The target is a YCII-related domain-containing protein from Actinomycetes, and the binder is a nanobody.

Target sequence: MTDYVFSFRVPADYAPNAETPAEWQAWFGELGPALVNIGHAVTEHAVLGEIGGAGSRFVAYSIVAAEDLDAALALAKDCPVLRVGGGVEVGPVMAVAGS
Starting nanobody, like the target numbered sequentially along its chain: QVQLVESGGGLVQAGGSLRLSCAASGRTDHISLMGWFRQAQGKEREFVATISWEDGSTYYTNSVKGRFTISRDDATNTVYLQMNSLKPEDTAIYYCAAILFLFGVNVEEENDYAYWGQGTQVTVSS

Structure prediction before any mutation:
């Protein structure tokens, strides 16, 4: 079991609708014990430096436990951002070297 | 899995005051907002007030502004509603509610709140 950072992005012109909160609540419910930290959504977004050409914006993060990267991606497949043209970036939490 | 328990309701004369409490337990580290709704007999449940756990900002429905104050105690994960200058029309069951994830949320919309208490009765006599 390893903790994975899930970083959520949506299209730049995306706006939530009335069903959006319920969709997220349902997905977090499906994650259940795997949801280590529900995370935070951000109120605004700004970029310093090069992050590539982006038609999308960062909107939130969560921490999710999984056996490996493939398992983490399987947990992410029903995330609401994927249904609106967004994406989820997934990476394992790095261990402190020399411990 | 958050549990919310309200207390402090009761009978009070018009012009009086009451203080409601809502204690949160369970996975309280996931709470972003807590608030109060009320439901008078025969009416739909309506928004009263909310407080952000992040920055402490507050928001009130117009009919309670200047009379009600929402506050919080981070150490005990408790939210309070101080109700002053009470009127008979404030008579209702008062519900505590919590929002865990602030994405696309309308704080006045009851369906956007993930967890609810069982309610506490407030009765204001004339």
């Amino acid at each position: 079991m390893t903790d994975y950072v899930f970083s959520f992005r949506v299209p730049a012109d995306y706006a939530p609708n009335a069903e959006t909160p319920a969709e997220w609540q349902a997905w977090f419910g499906e994650l259940g014990p795997a949801l280590v930290n529900i995370g935070h959504a951000v109120t605004e977004h700004a970029v310093l430096g090069e992050i590539g050409g982006a038609g999308s914006r960062f909107v939130a993060y969560s921490i999710v436990a999984a056996e490996d990267l493939d398992a983490a991606l399987a947990l992410a497949k029903d995330c609401p951002v994927l249904r609106v043209g967004g994406g989820v970036e997934v990476g394992p939490v790095m261990a402190v070297a020399g411990s | 899995q958050v549990q919310l328990v309200e207390s402090g309701g009761g009978l009070v004369q018009a012009g009086g005051s009451l203080r409601l409490s809502c204690a949160a337990s369970g996975r309280t580290d996931h709470i972003s907002l807590m608030g109060w709704f009320r439901q008078a007999q025969g009416k739909e449940r309506e928004f009263v007030a909310t407080i952000s756990w992040e920055d402490g900002s507050t928001y009130y429905t117009n009919s309670v502004k200047g009379r009600f104050t929402i506050s919080r105690d981070d150490a005990t994960n408790t939210v309070y509603l101080q109700m002053n200058s009470l009127k008979p029309e404030d008579t209702a069951i008062y519900y505590c509610a919590a929002i865990l994830f602030l994405f696309g949320v309308n704080v006045e919309e009851e369906n956007d709140y993930a967890y609810w208490g069982q309610g506490t009765q407030v009765t204001v006599s004339s």

Every structure and every verdict below comes from computer prediction; nothing here has been measured in a laboratory.

What happens when the binder takes two mutations together, Leu33 to Ala in CDR1 and Asp112 to Ser in CDR3? Leu33 has no steady contact with the target. Asp112 rests against the target's Pro21, and its backbone hydrogen-bonds to Gln25.

Result: the pair outperforms the starting design in silico and becomes the working design. Ser112 keeps the backbone bond to Gln25 but leaves Pro21. Nearby, Asn111 gains a backbone bond to Gln25 and Ala114 now touches it, while Phe101 loses His40 and Val105 loses Pro21. The aspartate side chain was evidently not needed for the backbone bond, but the two mutations can't be credited separately.

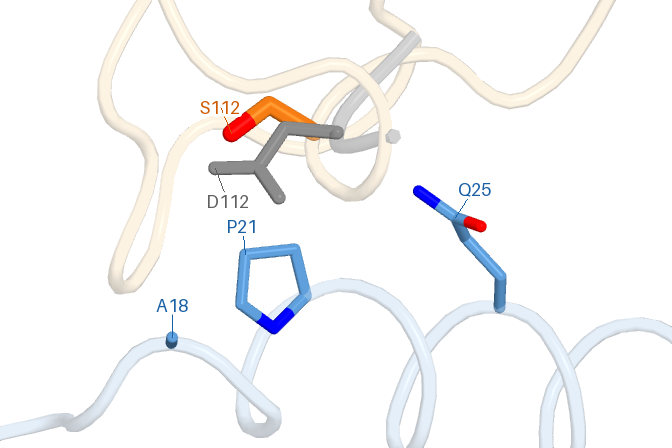
Close-up of Asp112 to Ser, old side chain gray and new one orange, with the target's Ala18, Pro21 and Gln25 in blue. The close-ups each come from a single predicted structure, whose polar contacts are dashed; some don't hold up in repeat predictions, and the text doesn't count them.

Can the CDR3 loop carry a large ring at position 104, with the mutation Gly104 to Phe? The glycine only grazes the target, near Pro16, Asn17, Thr20 and Pro21.

Result: this step is predicted to destabilize the complex severely, and the working design stays as it was. The model doesn't settle on a placement for Phe104, so no new contacts can be read. A likely reason is size: glycine has no side chain, and phenylalanine needs room that may not exist here.

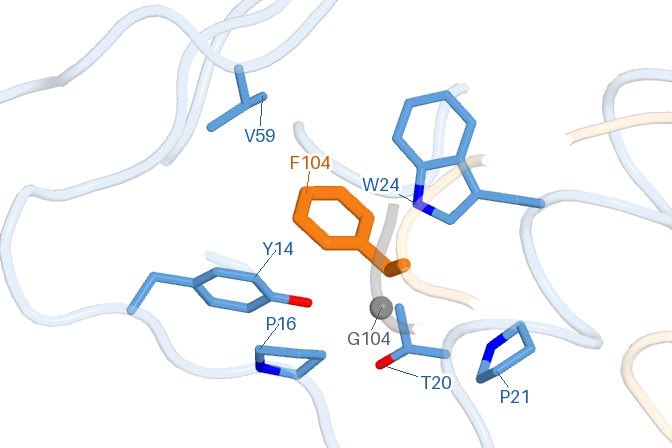
Close-up of Gly104 to Phe, with the target's Tyr14, Pro16, Thr20, Pro21, Trp24 and Val59.

Does position 103 in CDR3 need an aromatic ring, or will a smaller greasy side chain do? The mutation is Phe103 to Leu. Phe103 sits among the target's Tyr14, Pro16, Thr20, Trp24, Ala41 and Val59.

Result: the swap performs about as well as the working design, which is retained. Leu103 holds on to Trp24 and Ala41 but gives up the other four neighbors. It remains hydrophobic, which may be why the change is tolerated, though the contacts alone would suggest a cost.

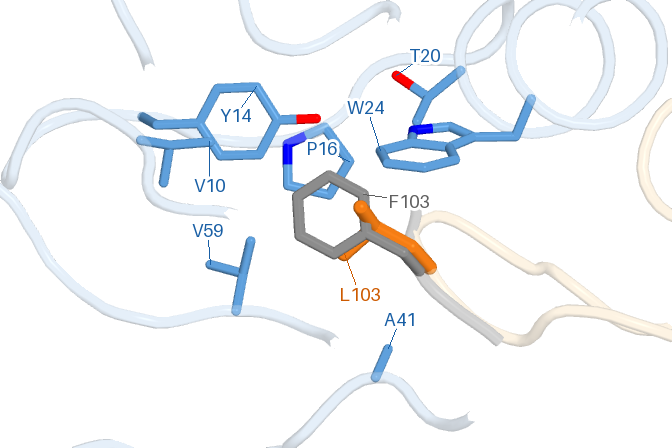
Close-up of Phe103 to Leu, with the target's Val10, Tyr14, Pro16, Thr20, Trp24, Ala41 and Val59.

What if a negative charge in CDR2 gives way to an imidazole ring, Glu54 to His? In the working design, Glu54 has only a marginal contact with the target's His40.

Result: predicted affinity is essentially unchanged, and the mutation is not carried forward. His54 meets His40 just as lightly as glutamate did. With so little contact before or after, the identity of this side chain probably matters little.

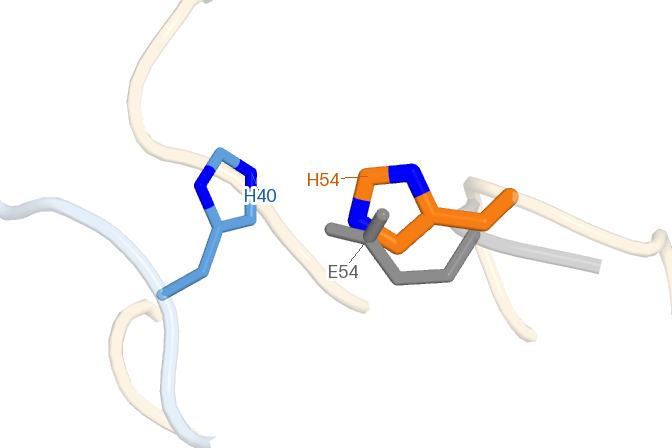
Close-up of Glu54 to His, with the target's His40.

How does CDR3 respond to two mutations at once, Phe103 to Ile and Tyr113 to Arg? Phe103 fills the pocket around Trp24 described above, while Tyr113 lightly touches the target's Gln25.

Result: the double mutant underperforms in silico by a wide margin, so the working design stands. Neither new side chain gets a reliable placement. Isoleucine removes a ring and arginine adds a positive charge, but this step can't say which does the damage.

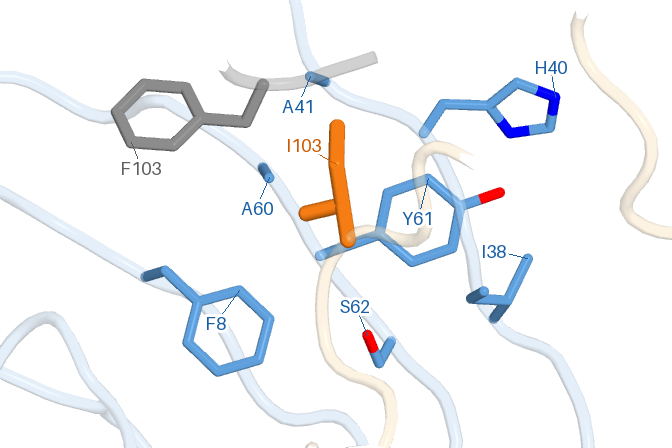
Close-up of Phe103 to Ile laid onto the earlier design's pose, with the target's Phe8, Ile38, His40, Ala41, Ala60, Tyr61 and Ser62.

Does one hydroxyl group matter at position 113? The mutation is Tyr113 to Phe, which keeps the ring and drops the hydroxyl. Tyr113 makes slight contact with the target's Gln25.

Result: the mutation is expected to reduce affinity greatly, and the working design is unchanged. Phe113 still brushes Gln25. Elsewhere, Val105 picks up Pro21, but His30 loses Asn37 and Asn111 loses its backbone bond to Gln25. The hydroxyl is the only chemical difference, so its polarity seems to matter, although no direct contact shows how.

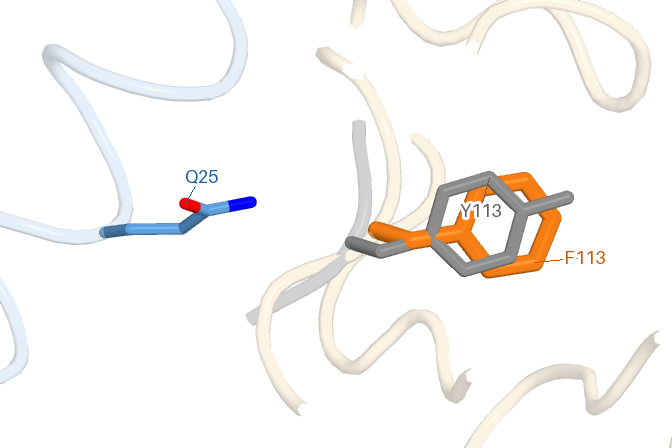
Close-up of Tyr113 to Phe, with the target's Gln25.

And what does adding a hydroxyl do at position 103, with Phe103 to Tyr? The phenylalanine touches Tyr14, Pro16, Thr20, Trp24, Ala41 and Val59 of the target.

Result: Tyr103 is predicted to stabilize the complex and joins the working design. It touches the same six residues, so the contact list doesn't explain the gain. One plausible inference is that the added hydroxyl suits a pocket containing polar groups, such as those of Tyr14 and Thr20, as well as greasy ones.

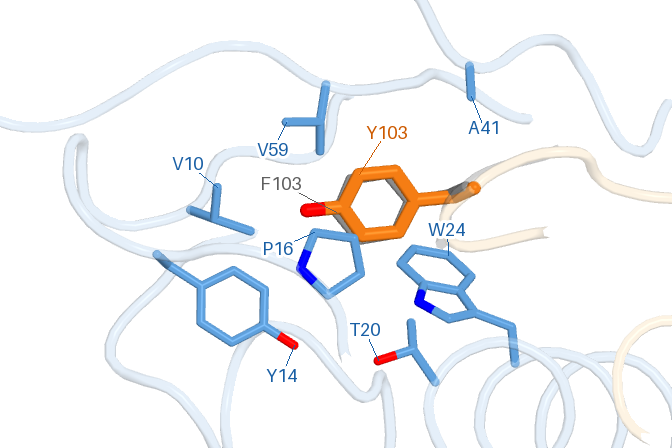
Close-up of Phe103 to Tyr, with the target's Val10, Tyr14, Pro16, Thr20, Trp24, Ala41 and Val59.

Can an idle CDR1 position be put to use by the mutation Ser32 to Lys? Ser32 has no steady contact with the target.

Result: the lysine outperforms the working design in silico and is carried forward. Its side chain hydrogen-bonds to the backbone of the target's Gly39 and lies against His40. Lysine is much longer than serine and carries a positive charge, so it can probably reach a polar partner that serine could not.

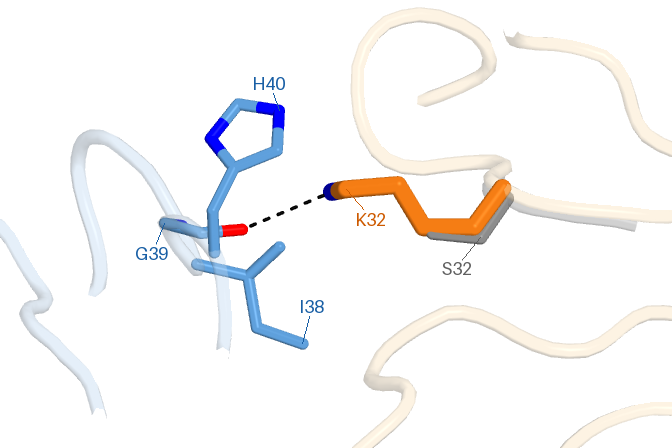
Close-up of Ser32 to Lys, with the target's Ile38, Gly39 and His40.

What follows when Lys32 to Thr is combined with Gly104 to Leu? Lys32 holds the Gly39 backbone and touches His40; Gly104 just skims Pro16 and Pro21.

Result: the combination is predicted to destabilize the complex strongly, and both mutations are dropped. The model offers no dependable position for either side chain. Threonine is too short to replace lysine's reach, and leucine adds bulk where glycine had none. Either could contribute, and the step doesn't separate them.

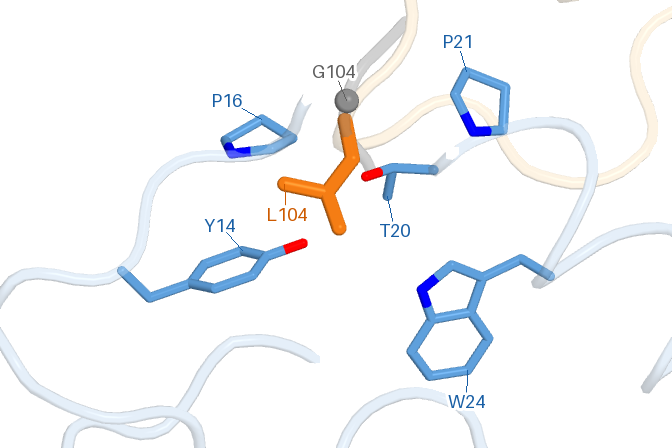
Close-up of Gly104 to Leu, with the target's Tyr14, Pro16, Thr20, Pro21 and Trp24.

Would a larger polar side chain serve better at position 112, with Ser112 to Asn? Ser112 contributes a backbone hydrogen bond to the target's Gln25.

Result: asparagine underperforms badly in silico, and serine stays. Asn112 keeps the backbone bond and adds contact with Pro21, and Glu54 gains a hydrogen bond to His40. Against that, His30 loses Asn37, Lys32 loses His40 and Leu100 loses Ile38. The bulkier side chain may shift the binder enough to cost those CDR1 and CDR3 contacts.

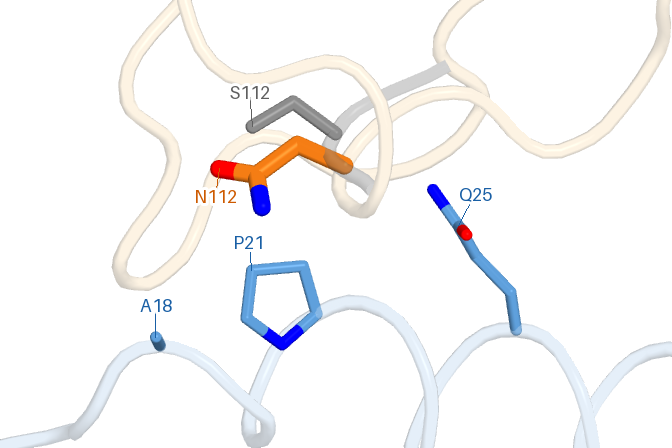
Close-up of Ser112 to Asn, with the target's Ala18, Pro21 and Gln25.

How much depends on the side chain at 103? The mutation Tyr103 to Ala removes nearly all of it, along with its reach to Tyr14, Pro16, Thr20, Trp24, Ala41 and Val59.

Result: predicted affinity falls sharply, and the working design keeps its tyrosine. No trustworthy placement emerges for Ala103. Alanine is probably too small to fill the space the ring occupies.

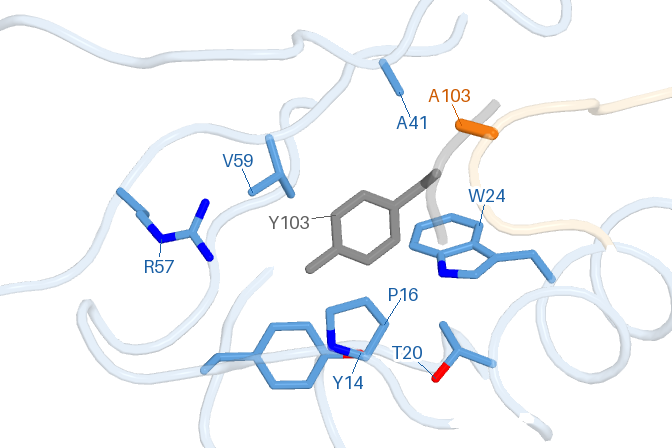
Close-up of Tyr103 to Ala, with the target's Tyr14, Pro16, Thr20, Trp24, Ala41, Arg57 and Val59.

Is histidine a fair substitute for lysine in CDR1, as Lys32 to His? Lys32 bonds to the Gly39 backbone and rests on His40.

Result: the mutation is expected to reduce affinity, so lysine remains. His32 reproduces both contacts, and Phe101 even regains His40. What differs is the side chain itself: histidine is shorter and mostly uncharged at neutral pH, which may account for the loss.

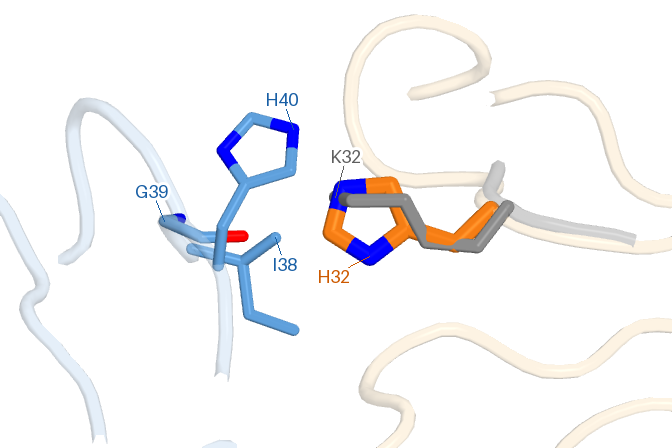
Close-up of Lys32 to His, with the target's Ile38, Gly39 and His40.

What if the tip of CDR3 trades a ring for a charge next door, with Tyr103 to Leu and Gly104 to Asp together? Tyr103 has its six neighbors, while Gly104 has only faint contact with Pro16 and Pro21.

Result: the pair underperforms the working design in silico and is set aside. Leu103 keeps Thr20, Trp24, Ala41 and Val59 but loses Tyr14 and Pro16. Asp104 gains hydrogen bonds to Tyr14, Thr20 and the backbone of Asn17, and touches Pro16 as well. More polar contacts don't bring a better prediction; placing a charge at the interface may carry its own cost, but the two changes remain entangled.

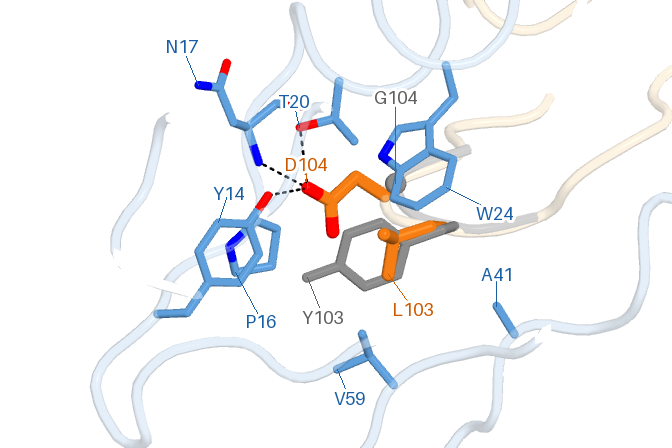
Close-up of Tyr103 to Leu and Gly104 to Asp, with the target's Tyr14, Pro16, Asn17, Thr20, Trp24, Ala41 and Val59.

Does a bigger side chain near the end of CDR3 make more of Gln25? The mutation is Ala114 to His, and Ala114 already touches that target residue.

Result: histidine is predicted to destabilize the complex, and alanine stays. His114 still touches Gln25 and gains no other partner. The extra bulk may simply be unwelcome in this spot.

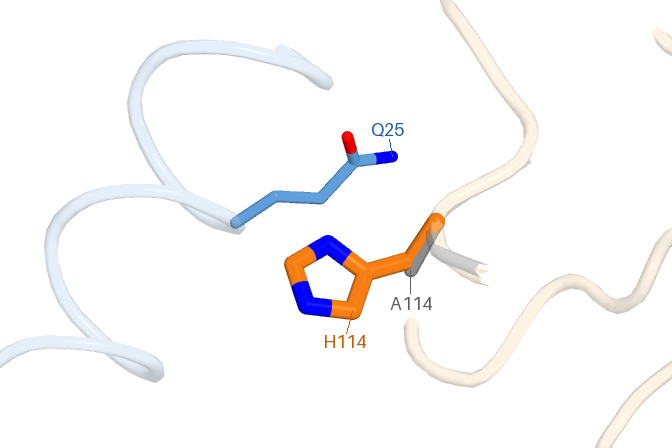
Close-up of Ala114 to His, with the target's Gln25.

Can a charged residue stand in for a greasy one at position 100, with Leu100 to Asp? Leu100, in CDR3, lies against the target's Ile38.

Result: the prediction barely moves, and the working design is kept. Asp100 still touches Ile38, while Ser112 loses its backbone bond to Gln25. A charge beside isoleucine would normally look unfavorable, and the contacts don't explain why it costs so little here.

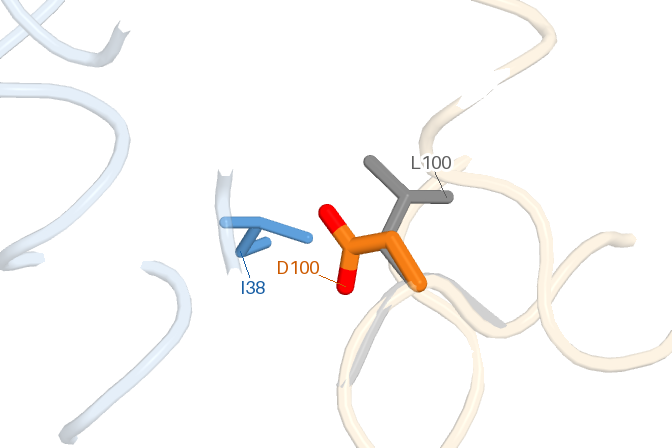
Close-up of Leu100 to Asp, with the target's Ile38.

What does Tyr113 to Arg do on its own, without a change at 103? Tyr113 makes its usual light contact with Gln25.

Result: this single mutation is expected to reduce affinity drastically, and it is rejected. Arg113 has no placement the model can vouch for. Arginine alone is therefore enough to spoil the prediction, perhaps because it swaps a ring for a flexible positive charge. The effect of isoleucine at 103 remains unknown.

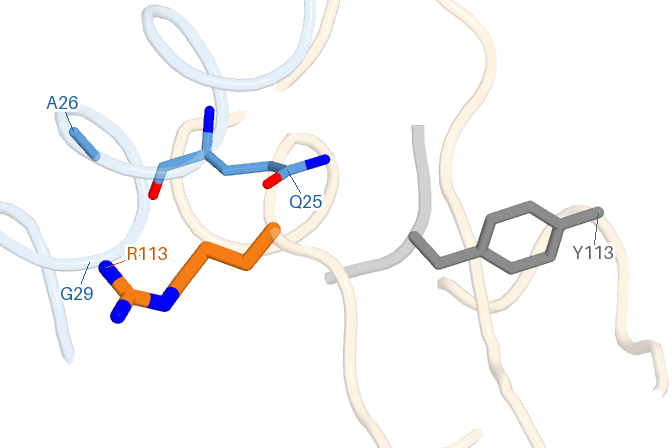
Close-up of Tyr113 to Arg laid onto the earlier design's pose, with the target's Gln25, Ala26 and Gly29.

Will a different, larger aromatic work there, as Tyr113 to Trp? The tyrosine is again the one grazing Gln25.

Result: tryptophan matches the working design in silico without improving on it, so tyrosine stays. Trp113 touches Gln25 just as lightly, and Val105 gains Pro21. Unlike phenylalanine, tryptophan has a polar N-H on its ring, which may help explain why it is tolerated.

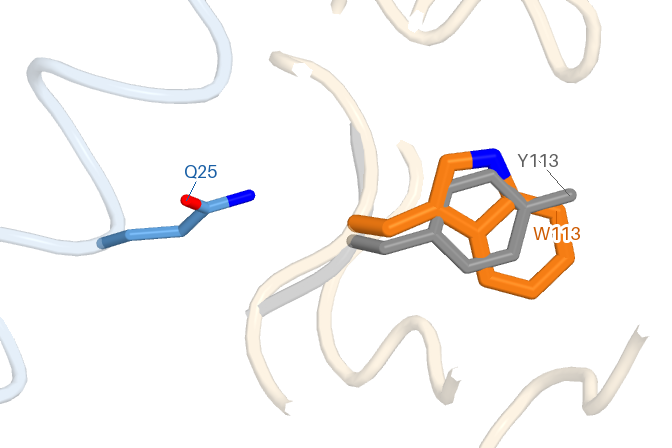
Close-up of Tyr113 to Trp, with the target's Gln25.

The best design overall carries Ser32 to Lys, Leu33 to Ala, Phe103 to Tyr and Asp112 to Ser, and is predicted to be far better than the start.

Final nanobody: QVQLVESGGGLVQAGGSLRLSCAASGRTDHIKAMGWFRQAQGKEREFVATISWEDGSTYYTNSVKGRFTISRDDATNTVYLQMNSLKPEDTAIYYCAAILFLYGVNVEEENSYAYWGQGTQVTVSS

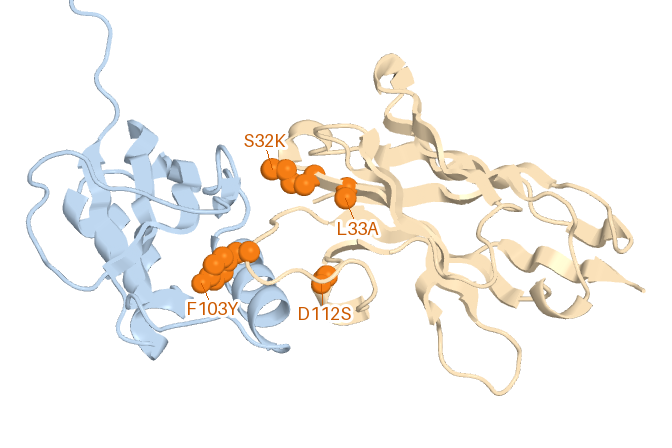
The whole final complex, target pale blue and binder pale orange, with the side chains that differ from the start as orange spheres.

What does this target want from a binder? The predictions favor a CDR3 whose position 103 fills the pocket around Trp24, Thr20 and Ala41. Tyrosine does best there, leucine is tolerated in place of phenylalanine, and alanine is far too small. Next to it, glycine at 104 looks safest: phenylalanine fails alone, and leucine and aspartate fail in company.

Around Gln25, the predictions favor small residues at 112 and 114, and at 113 an aromatic with a polar group, tyrosine or tryptophan rather than phenylalanine or arginine. The benefit of serine over aspartate at 112 is less certain, since it arrived together with Leu33 to Ala.

In CDR1, a long, positively charged side chain at 32 is favored for reaching the Gly39 backbone and His40. Arg27, His30 and Phe101 also carry much of the modelled interface, through the loop from Leu35 to Ile38 and the greasy patch near Trp24 and Phe28, but they were never varied, so their importance is inferred from contacts alone. Positions 54 and 100 look more forgiving. Above all, extra contacts are a poor guide by themselves: asparagine at 112 and the pair with aspartate at 104 both gain some and still fare worse.